# Minibinder mutations at the surface of a hemerythrin family protein

The target is a hemerythrin family protein from Sporomusaceae.

Target sequence: MALQGWESRFALNVPAMDADHQKLVSMISSLYDSMKKGESKQVVSQLVTELNSYASTHFENEEKMLAMNNHPEISLQKEQHIQFLNKIGEFKASVDVGKLNTSVEMLTYLNNWFLNHIMKIDIKYKK

Starting minibinder sequence: MKKMTKEEKKEIREKTFEKAEKFLDQVDEKIKEFEPGSEEAILLANVGNLIVAIIFYPLEVLLNQ

Predicted complex (target, then binder):
């Protein structure tokens, strides 16, 4: 799991994508550490903003790479990227209304995204 | 009716998180025995996520006030 930070076994050996995935892992581990300290409410709004900025840039660059390489699953990738962005919008709304469980929902969603998207689907473009 | 003090809530939260983290570490050690993205690794990670949801929800919602 990515809860404790980046590990070399996560590398897909595509430097630009690995750098972006390292940013996501850093956000996951940062959220986990804040929950350990009882400080997640103080960081969750900023993390949602960082996730939105990360996702917009990363998905655009990843989709461009997949299109240039005629990757067979680019449509699946685009669909899952839309779902991720919609989920970030849900987290933003939850933070804005002060829902108490937002940090737990974010942590479980992001960890699941890392495993089911990055390590299951993105791994197919590993070099 | 007895209410927990702020210090009692903090102690319970810290002790519970510590125990949960030890269990999550054991799950993660088992995950490393399987290929990333394998069905086994994903299933074990989902077990870890359930532990996070069940244990950390009360810690974040009920004891962090």
């Amino acid at each position: 799991m990515a809860l404790q930070g980046w590990e070399s076994r996560f590398a897909l050996n595509v430097p630009a994508m690995d750098a972006d995935h390292q940013k996501l892992v850093s956000m996951i581990s940062s959220l986990y550490d804040s929950m350990k300290k009882g400080e997640s409410k103080q960081v969750v709004s900023q993390l949602v903003t960082e996730l939105n900025s990360y996702a917009s840039t990363h998905f655009e660059n990843e989709e461009k790479m997949l299109a240039m390489n005629n990757h067979p699953e680019i449509s699946l990738q685009k669909e899952q990227h839309i779902q991720f962005l919609n989920k970030i919008g849900e987290f933003k709304a939850s933070v804005d209304v002060g829902k108490l469980n937002t940090s737990v929902e974010m942590l479980t969603y992001l960890n699941n995204w890392f495993l089911n998207h990055i390590m299951k689907i993105d791994i197919k473009y590993k070099k | 009716m007895k209410k927990m003090t702020k210090e009692e809530k903090k102690e319970i939260r810290e002790k519970t998180f510590e125990k949960a983290e030890k269990f999550l570490d054991q799950v993660d050690e088992k995950i490393k025995e399987f290929e990333p993205g394998s069905e086994e690794a994903i299933l074990l990670a989902n077990v870890g996520n359930l532990i996070v949801a069940i244990i950390f929800y009360p810690l974040e919602v009920l004891l962090n006030q």

All structures and outcomes here are computed predictions, with no laboratory measurement behind them.

## The surface around target Tyr32 and Lys36

Trial 1 applies E21K and Q65M to the starting design, the first template (the best design so far). Binder Glu21 hydrogen-bonds to target Tyr32 and forms a salt bridge with target Lys36, while binder Gln65 grazes target Leu100. The pair is predicted to weaken binding greatly. No reliable complex emerges, plausibly because a lysine at position 21 turns attraction to target Lys36 into repulsion, although neither mutation is tested alone.

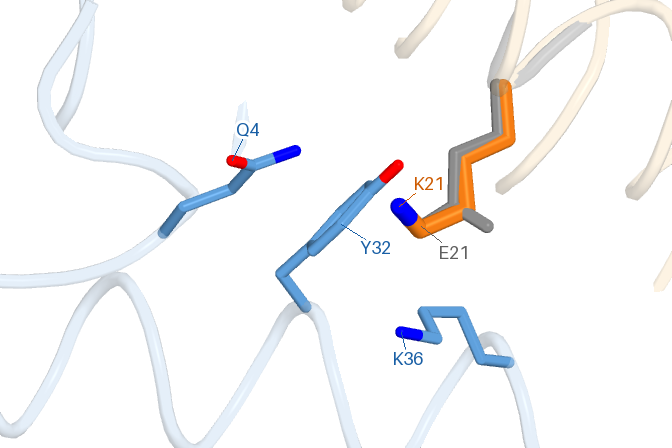
E21K overlaid on the template's pose, with the old side chain in gray, the new one in orange and target Gln4, Tyr32 and Lys36 in blue. Only one of the repeated predictions is pictured each time, with dashes for its possible hydrogen bonds; some don't hold up in repeat predictions, and the text doesn't count them.

Trial 2 combines A45P, F56Y and E60Q in the binder's second helix. Ala45 rests on target Leu115, and Phe56 on target Tyr32 and Met35. Glu60 lies against target Met35 and Val104 and hydrogen-bonds to target Ser40 and Ser103. Relative to the template, predicted affinity is sharply lowered. The variant cannot be placed with confidence. Proline may disrupt the helix, but the added hydroxyl or lost charge could also contribute.

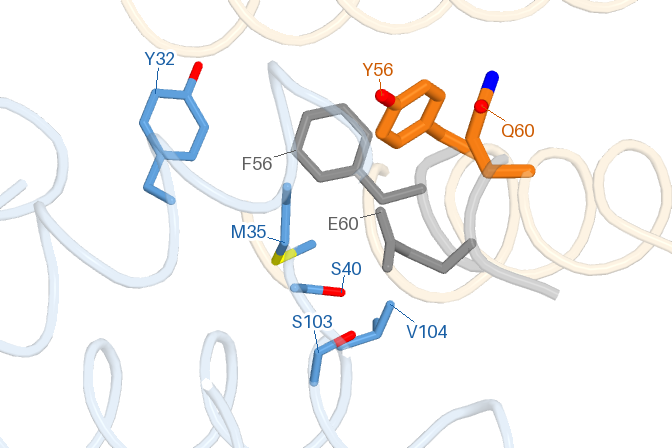
F56Y and E60Q overlaid on the template's pose, with target Tyr32, Met35, Ser40, Ser103 and Val104.

Trial 3 introduces E21D, E29A and N64H. Binder Glu21 engages target Tyr32 and Lys36, Glu29 has no stable partner, and Asn64 hydrogen-bonds to the backbone of target Gly38. The computed binding verdict is favorable, and this variant becomes the template. Asp21 keeps the hydrogen bond and salt bridge and now leans on target Tyr32, while Ala29 and His64 make no lasting contact. Elsewhere, binder Arg13 reaches target Lys36, and Phe56 and Tyr57 reach target Val104, though Ile42 and Glu60 lose contacts. The shorter acid may let the helices settle more snugly, but the gain belongs to the three mutations together.

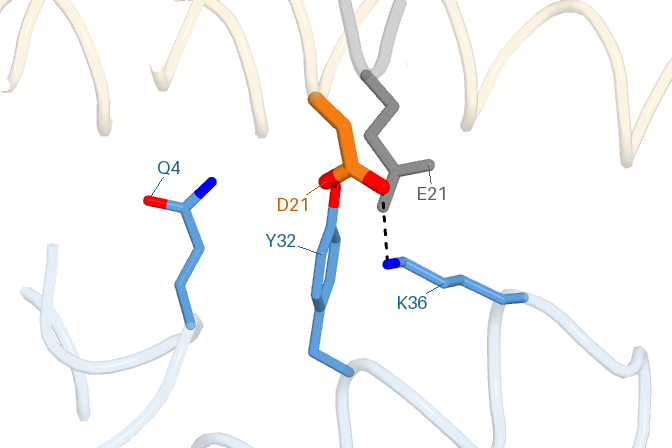
E21D with target Gln4, Tyr32 and Lys36.

## The second helix against target Asn111 and Leu115

Trial 4 pairs D21W with N49Y. Binder Asp21 holds target Tyr32 and Lys36, and Asn49 hydrogen-bonds to target Asn111 and the backbone of target Thr108. Against the target, the variant is predicted to perform far worse than the template. Its binding mode is uncertain. Both mutations put a large ring in place of a compact polar group, which probably crowds the interface and breaks hydrogen bonds.

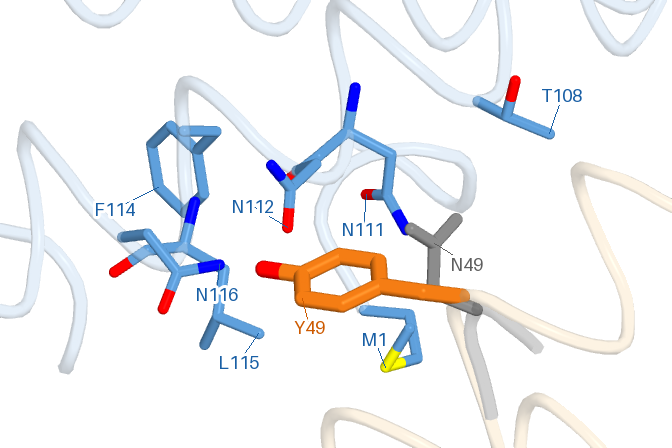
N49Y overlaid on the template's pose, near target Thr108, Asn111, Asn112 and Leu115.

Trial 5 makes the single mutation A45G, removing the methyl group that rests on target Leu115. It is predicted to strengthen binding greatly and is carried into the template. Gly45 only brushes target Met1 and Leu115. Binder Asn49 loses its earlier hydrogen bonds, though it bonds to the backbone of target Asn111, and Phe56 loses target Met35. These contacts do not explain the gain. Glycine usually costs helix stability, so one possibility is that the extra room allows a better fit that outweighs this cost.

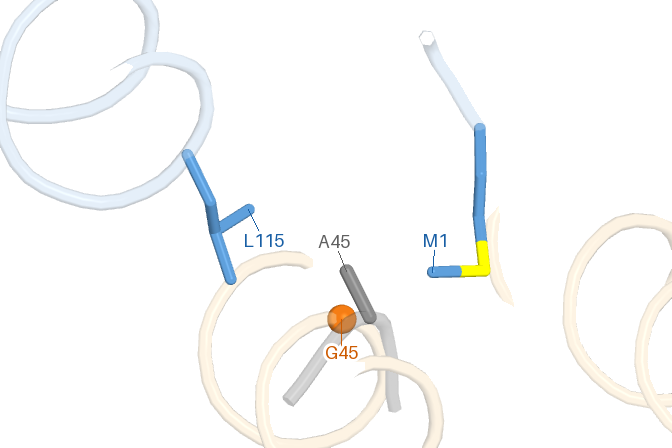
A45G with target Met1 and Leu115.

Trial 6 tests N46L. Binder Asn46 lies against target Leu115 and hydrogen-bonds to target Asn116. Modelled affinity falls far below that of the template. No dependable arrangement of the chains is found. Leucine cannot make the side-chain hydrogen bond, which this particular template may need to hold its position.

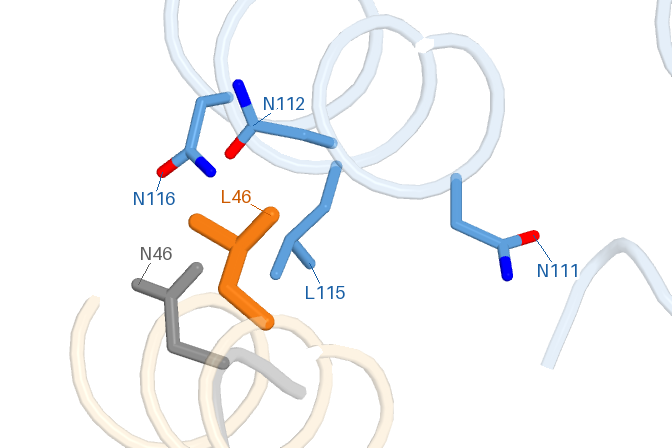
N46L overlaid on the template's pose, with target Asn111, Asn112, Leu115 and Asn116.

Trial 7 combines N49Q and V52A. Binder Asn49 sits against target Asn111 and bonds to its backbone, while Val52 touches target Leu107. The predicted verdict on binding is strongly unfavorable. The new contacts cannot be assigned. Glutamine may carry the amide beyond its partner, and alanine offers less hydrophobic surface, so either could be responsible.

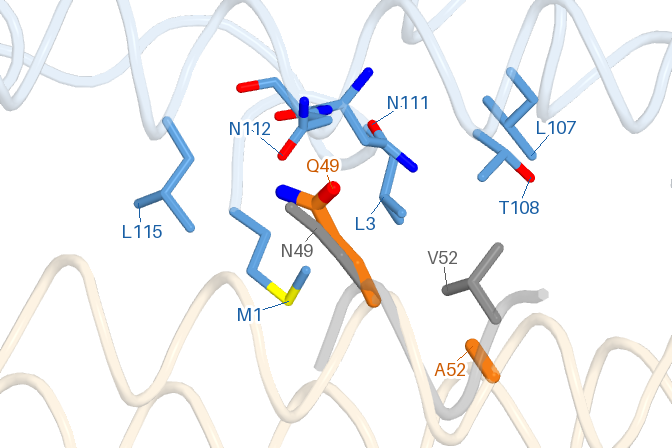
N49Q and V52A overlaid on the template's pose, near target Leu107, Thr108, Asn111 and Asn112.

## The target's N-terminal segment and neighboring contacts

Trial 8 brings together D28G, A41R and E60A. Binder Asp28 bonds to the backbone of target Met1 and forms a salt bridge with target Arg9, but also lies near the like charge of target Glu7. Ala41 grazes target Leu115, and Glu60 rests on target Val104. In the prediction, this variant performs far worse than the template. Gly28 has no stable contact, Arg41 approaches the positive target Arg9, and Ala60 only skims target Asn101. Binder Lys32 loses its salt bridge to target Glu7, and Arg13 its bond to the backbone of target Met35. Repulsion, lost packing and a more flexible first helix are all plausible causes.

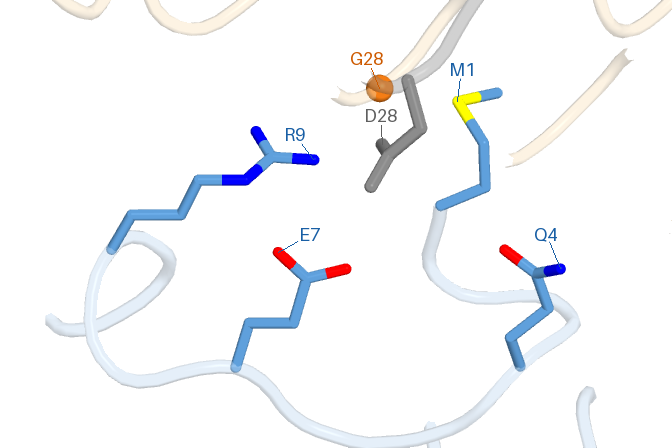
D28G with target Met1, Gln4, Glu7 and Arg9.

Trial 9 makes A20S, K32Q and N49R. Binder Ala20 lightly touches target Tyr32, Lys32 pairs with target Glu7 while lying alongside target Arg9, and Asn49 bonds to target Asn111. The set is predicted to weaken binding severely. It yields no trustworthy complex. Arginine may be too long for position 49, and the loss of the Lys32 salt bridge may add to the cost.

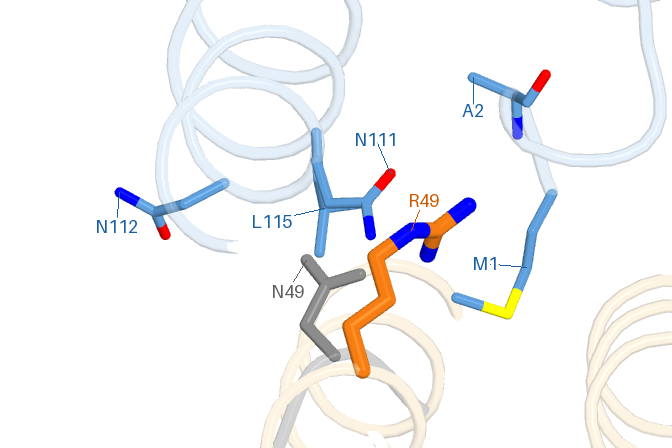
N49R overlaid on the template's pose, near target Met1, Asn111, Asn112 and Leu115.

## The aromatic contacts near target Met35 and the polar sites

Trial 10 introduces F17I, K32F and F56D. Binder Phe17 covers target Tyr32, Met35 and Lys36, Lys32 pairs with target Glu7, and Phe56 contacts target Tyr32 and Val104. Compared with the template, expected affinity is greatly lowered. The binder finds no well-defined position. Placing a carboxylate against a hydrophobic patch is probably costly, though the other mutations also remove a ring and a salt bridge from their partners.

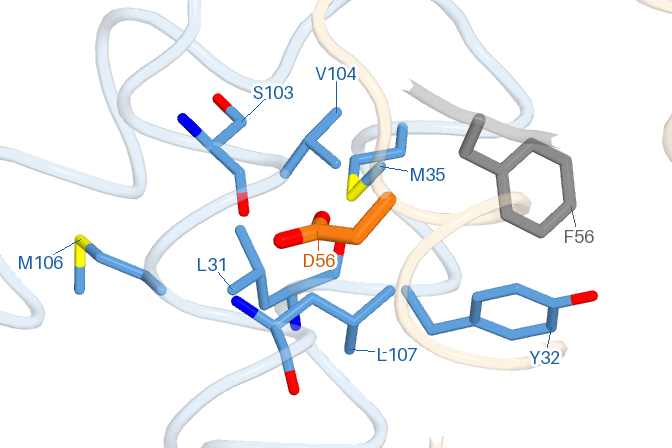
F56D overlaid on the template's pose, near target Tyr32, Met35, Val104 and Leu107.

Trial 11 pairs F17V with N49Y, replacing the ring over target Met35 and the amide beside target Asn111. The computed binding verdict is strongly unfavorable. With no reliable structure, the cause can only be inferred: valine may be too small for its site, and tyrosine, as in trial 4, too large.

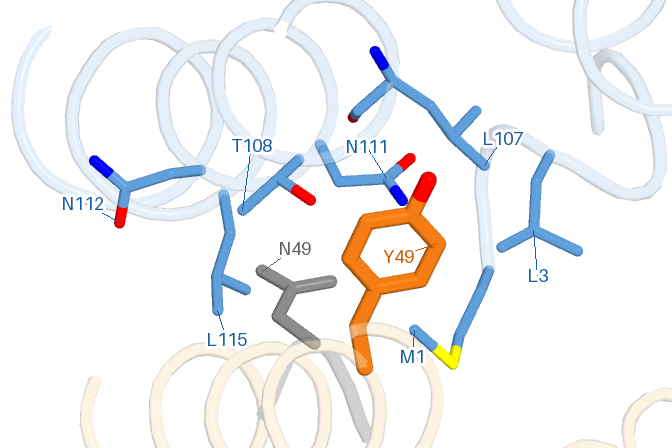
N49Y overlaid on the template's pose, near target Leu107, Thr108, Asn111 and Asn112.

Trial 12 combines F17L and N46K, changing the same ring and the amide that bonds to target Asn116. The variant is predicted to fare much worse than the template. Its placement is again uncertain. Leucine keeps the hydrophobic character of phenylalanine but lacks its flat face, while lysine puts a long, charged chain at a compact polar contact. Either may matter.

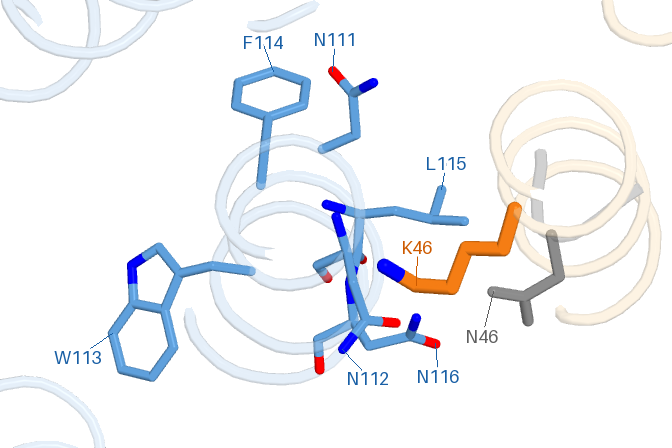
N46K overlaid on the template's pose, near target Asn112, Leu115 and Asn116.

Trial 13 tests F17T alone, at the ring that spans target Tyr32, Met35 and Lys36. The mutation is predicted to weaken binding greatly. No convincing complex forms, and here the loss traces to one position. A small, polar, branched side chain probably cannot cover this patch and suits a helix less well. Losing the ring may therefore also have contributed in trials 10 to 12.

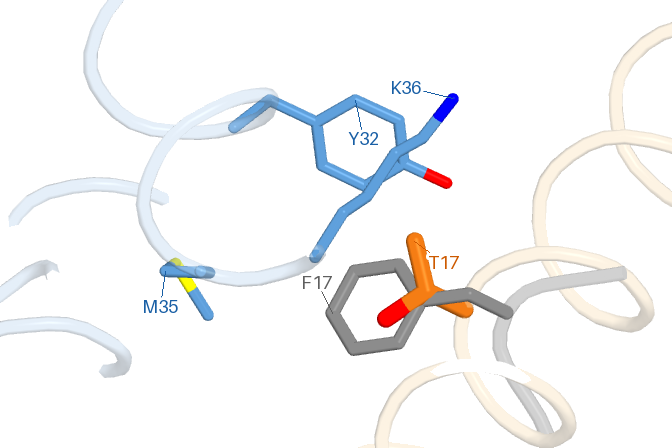
F17T overlaid on the template's pose, with target Tyr32, Met35 and Lys36.

## The region around target Met1, Gln4 and Asn112

Trial 14 makes D28S and P58R. Binder Asp28 bonds to target Met1 and sits near both target Glu7 and Arg9, while Pro58, in the second helix, has no lasting target contact. Relative to the template, predicted affinity is raised, and both mutations are carried forward. Ser28 keeps the bond to the backbone of target Met1 and adds one to target Gln4, while Arg58 has no stable partner. Binder Asn49 gains a hydrogen bond to target Asn112, Ala53 meets target Thr108, and Phe56 regains target Met35. Removing the charge near target Glu7 may help, as may freeing the helix of a proline, but the trial does not separate the two.

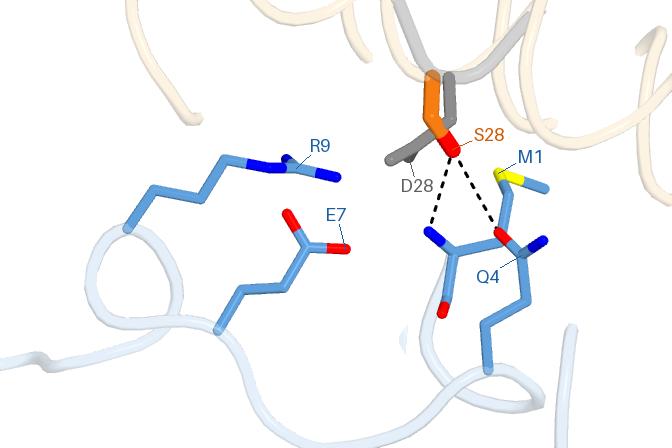
D28S with target Met1, Gln4, Glu7 and Arg9.

Trial 15 combines E14K, D25E and N46L. Binder Glu14 has no regular partner, Asp25 hydrogen-bonds to target Gln4, and Asn46 contacts target Leu115 and Asn116. The predicted binding verdict is neutral, so the template stays. Lys14 remains free of the target, Glu25 only grazes target Gln4, and Leu46 settles against target Asn112 and Leu115. Binder Ile42, Asn49 and Glu60 also lose contacts, which the leucine's packing may offset.

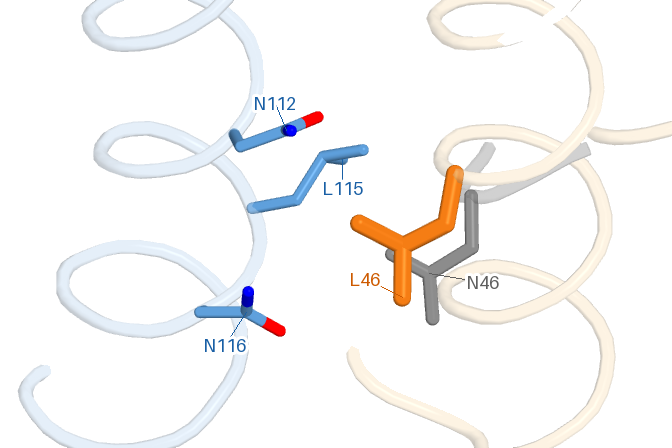
N46L with target Asn112, Leu115 and Asn116.

Trial 16 applies N46L alone, again removing the amide that bonds to target Asn116. The variant is predicted to perform on par with the template and is not kept. Leu46 lies against target Asn112 and Leu115, apparently an even trade for the hydrogen bond. The same mutation is very costly in trial 6, on a template lacking only D28S and P58R. That pair may steady the interface enough to make the bond dispensable.

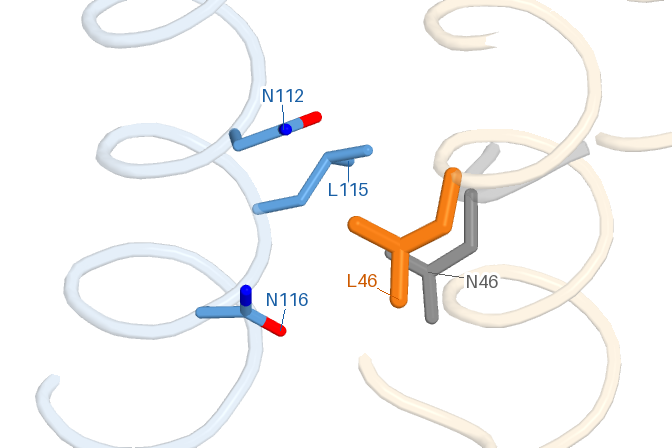
N46L beside target Asn112, Leu115 and Asn116.

Trial 17 tests S28A, where binder Ser28 hydrogen-bonds to target Gln4 and the backbone of target Met1. It is predicted to leave binding about unchanged, and the template retains serine. Ala28 only brushes those residues, so the hydroxyl appears to add little. The gain in trial 14 thus more likely comes from removing the aspartate, from P58R, or from both.

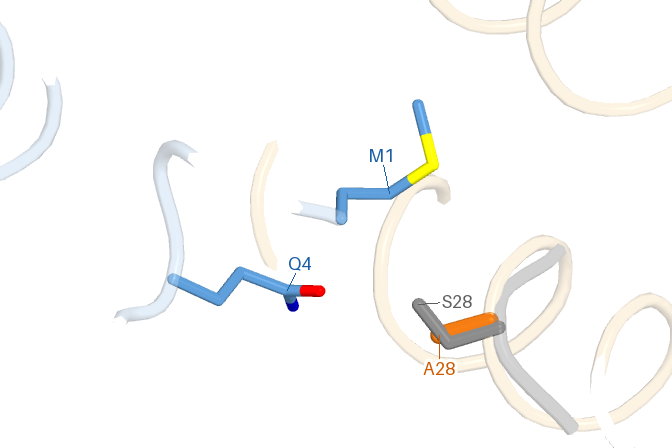
S28A with target Met1 and Gln4.

Trial 18 makes I31M, where binder Ile31 has only glancing contact with target Met1 and Arg9. Predicted affinity is neither clearly raised nor lowered, and the template stays. Met31 rests against target Met1 and Asp21 against target Tyr32, but Ser28 loses its bond to target Gln4 and Lys32 nears the like charge of target Arg9. These small changes may cancel.

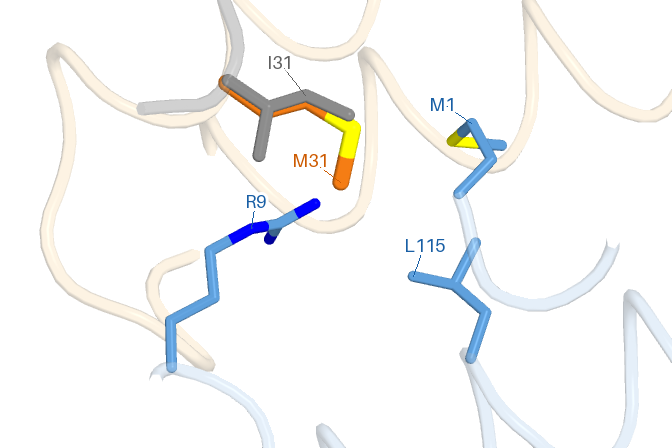
I31M with target Met1, Arg9 and Leu115.

## The whole interface

The best design comes from trial 14. It carries E21D, D28S, E29A, A45G, P58R and N64H, has a confidently modelled interface, and is predicted to bind far better than the starting design.

Final sequence: MKKMTKEEKKEIREKTFEKADKFLDQVSAKIKEFEPGSEEAILLGNVGNLIVAIIFYRLEVLLHQ

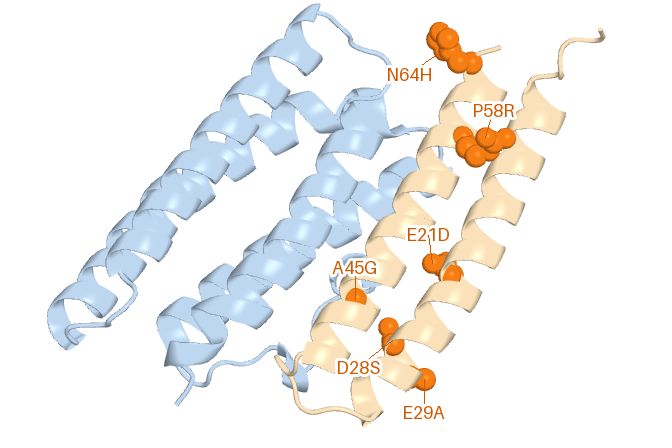
The final complex, with the target in pale blue, the binder in pale orange and side chains that differ from the start as orange spheres.

The predictions favor aromatic cover for target Tyr32 and Met35, supplied by binder Phe17 and Phe56, with the evidence clearest for Phe17. Beside them, they favor a short acid at position 21 facing target Lys36. Along the second helix, they prefer glycine to alanine at position 45, opposite target Leu115, and a compact asparagine at 49 for target Asn111 and Asn112. Every replacement of Asn49 fares much worse, though always alongside other mutations. Position 28 accepts serine or alanine, with binder Lys32 nearby pairing with target Glu7. Asparagine is the safer choice at 46, since leucine is tolerated only with D28S and P58R present.

The predictions argue against shrinking Phe17 and, less directly, against bulk at 21 or 49, an acid at 56, proline in the second helix, and added positive charge facing target Lys36 or Arg9.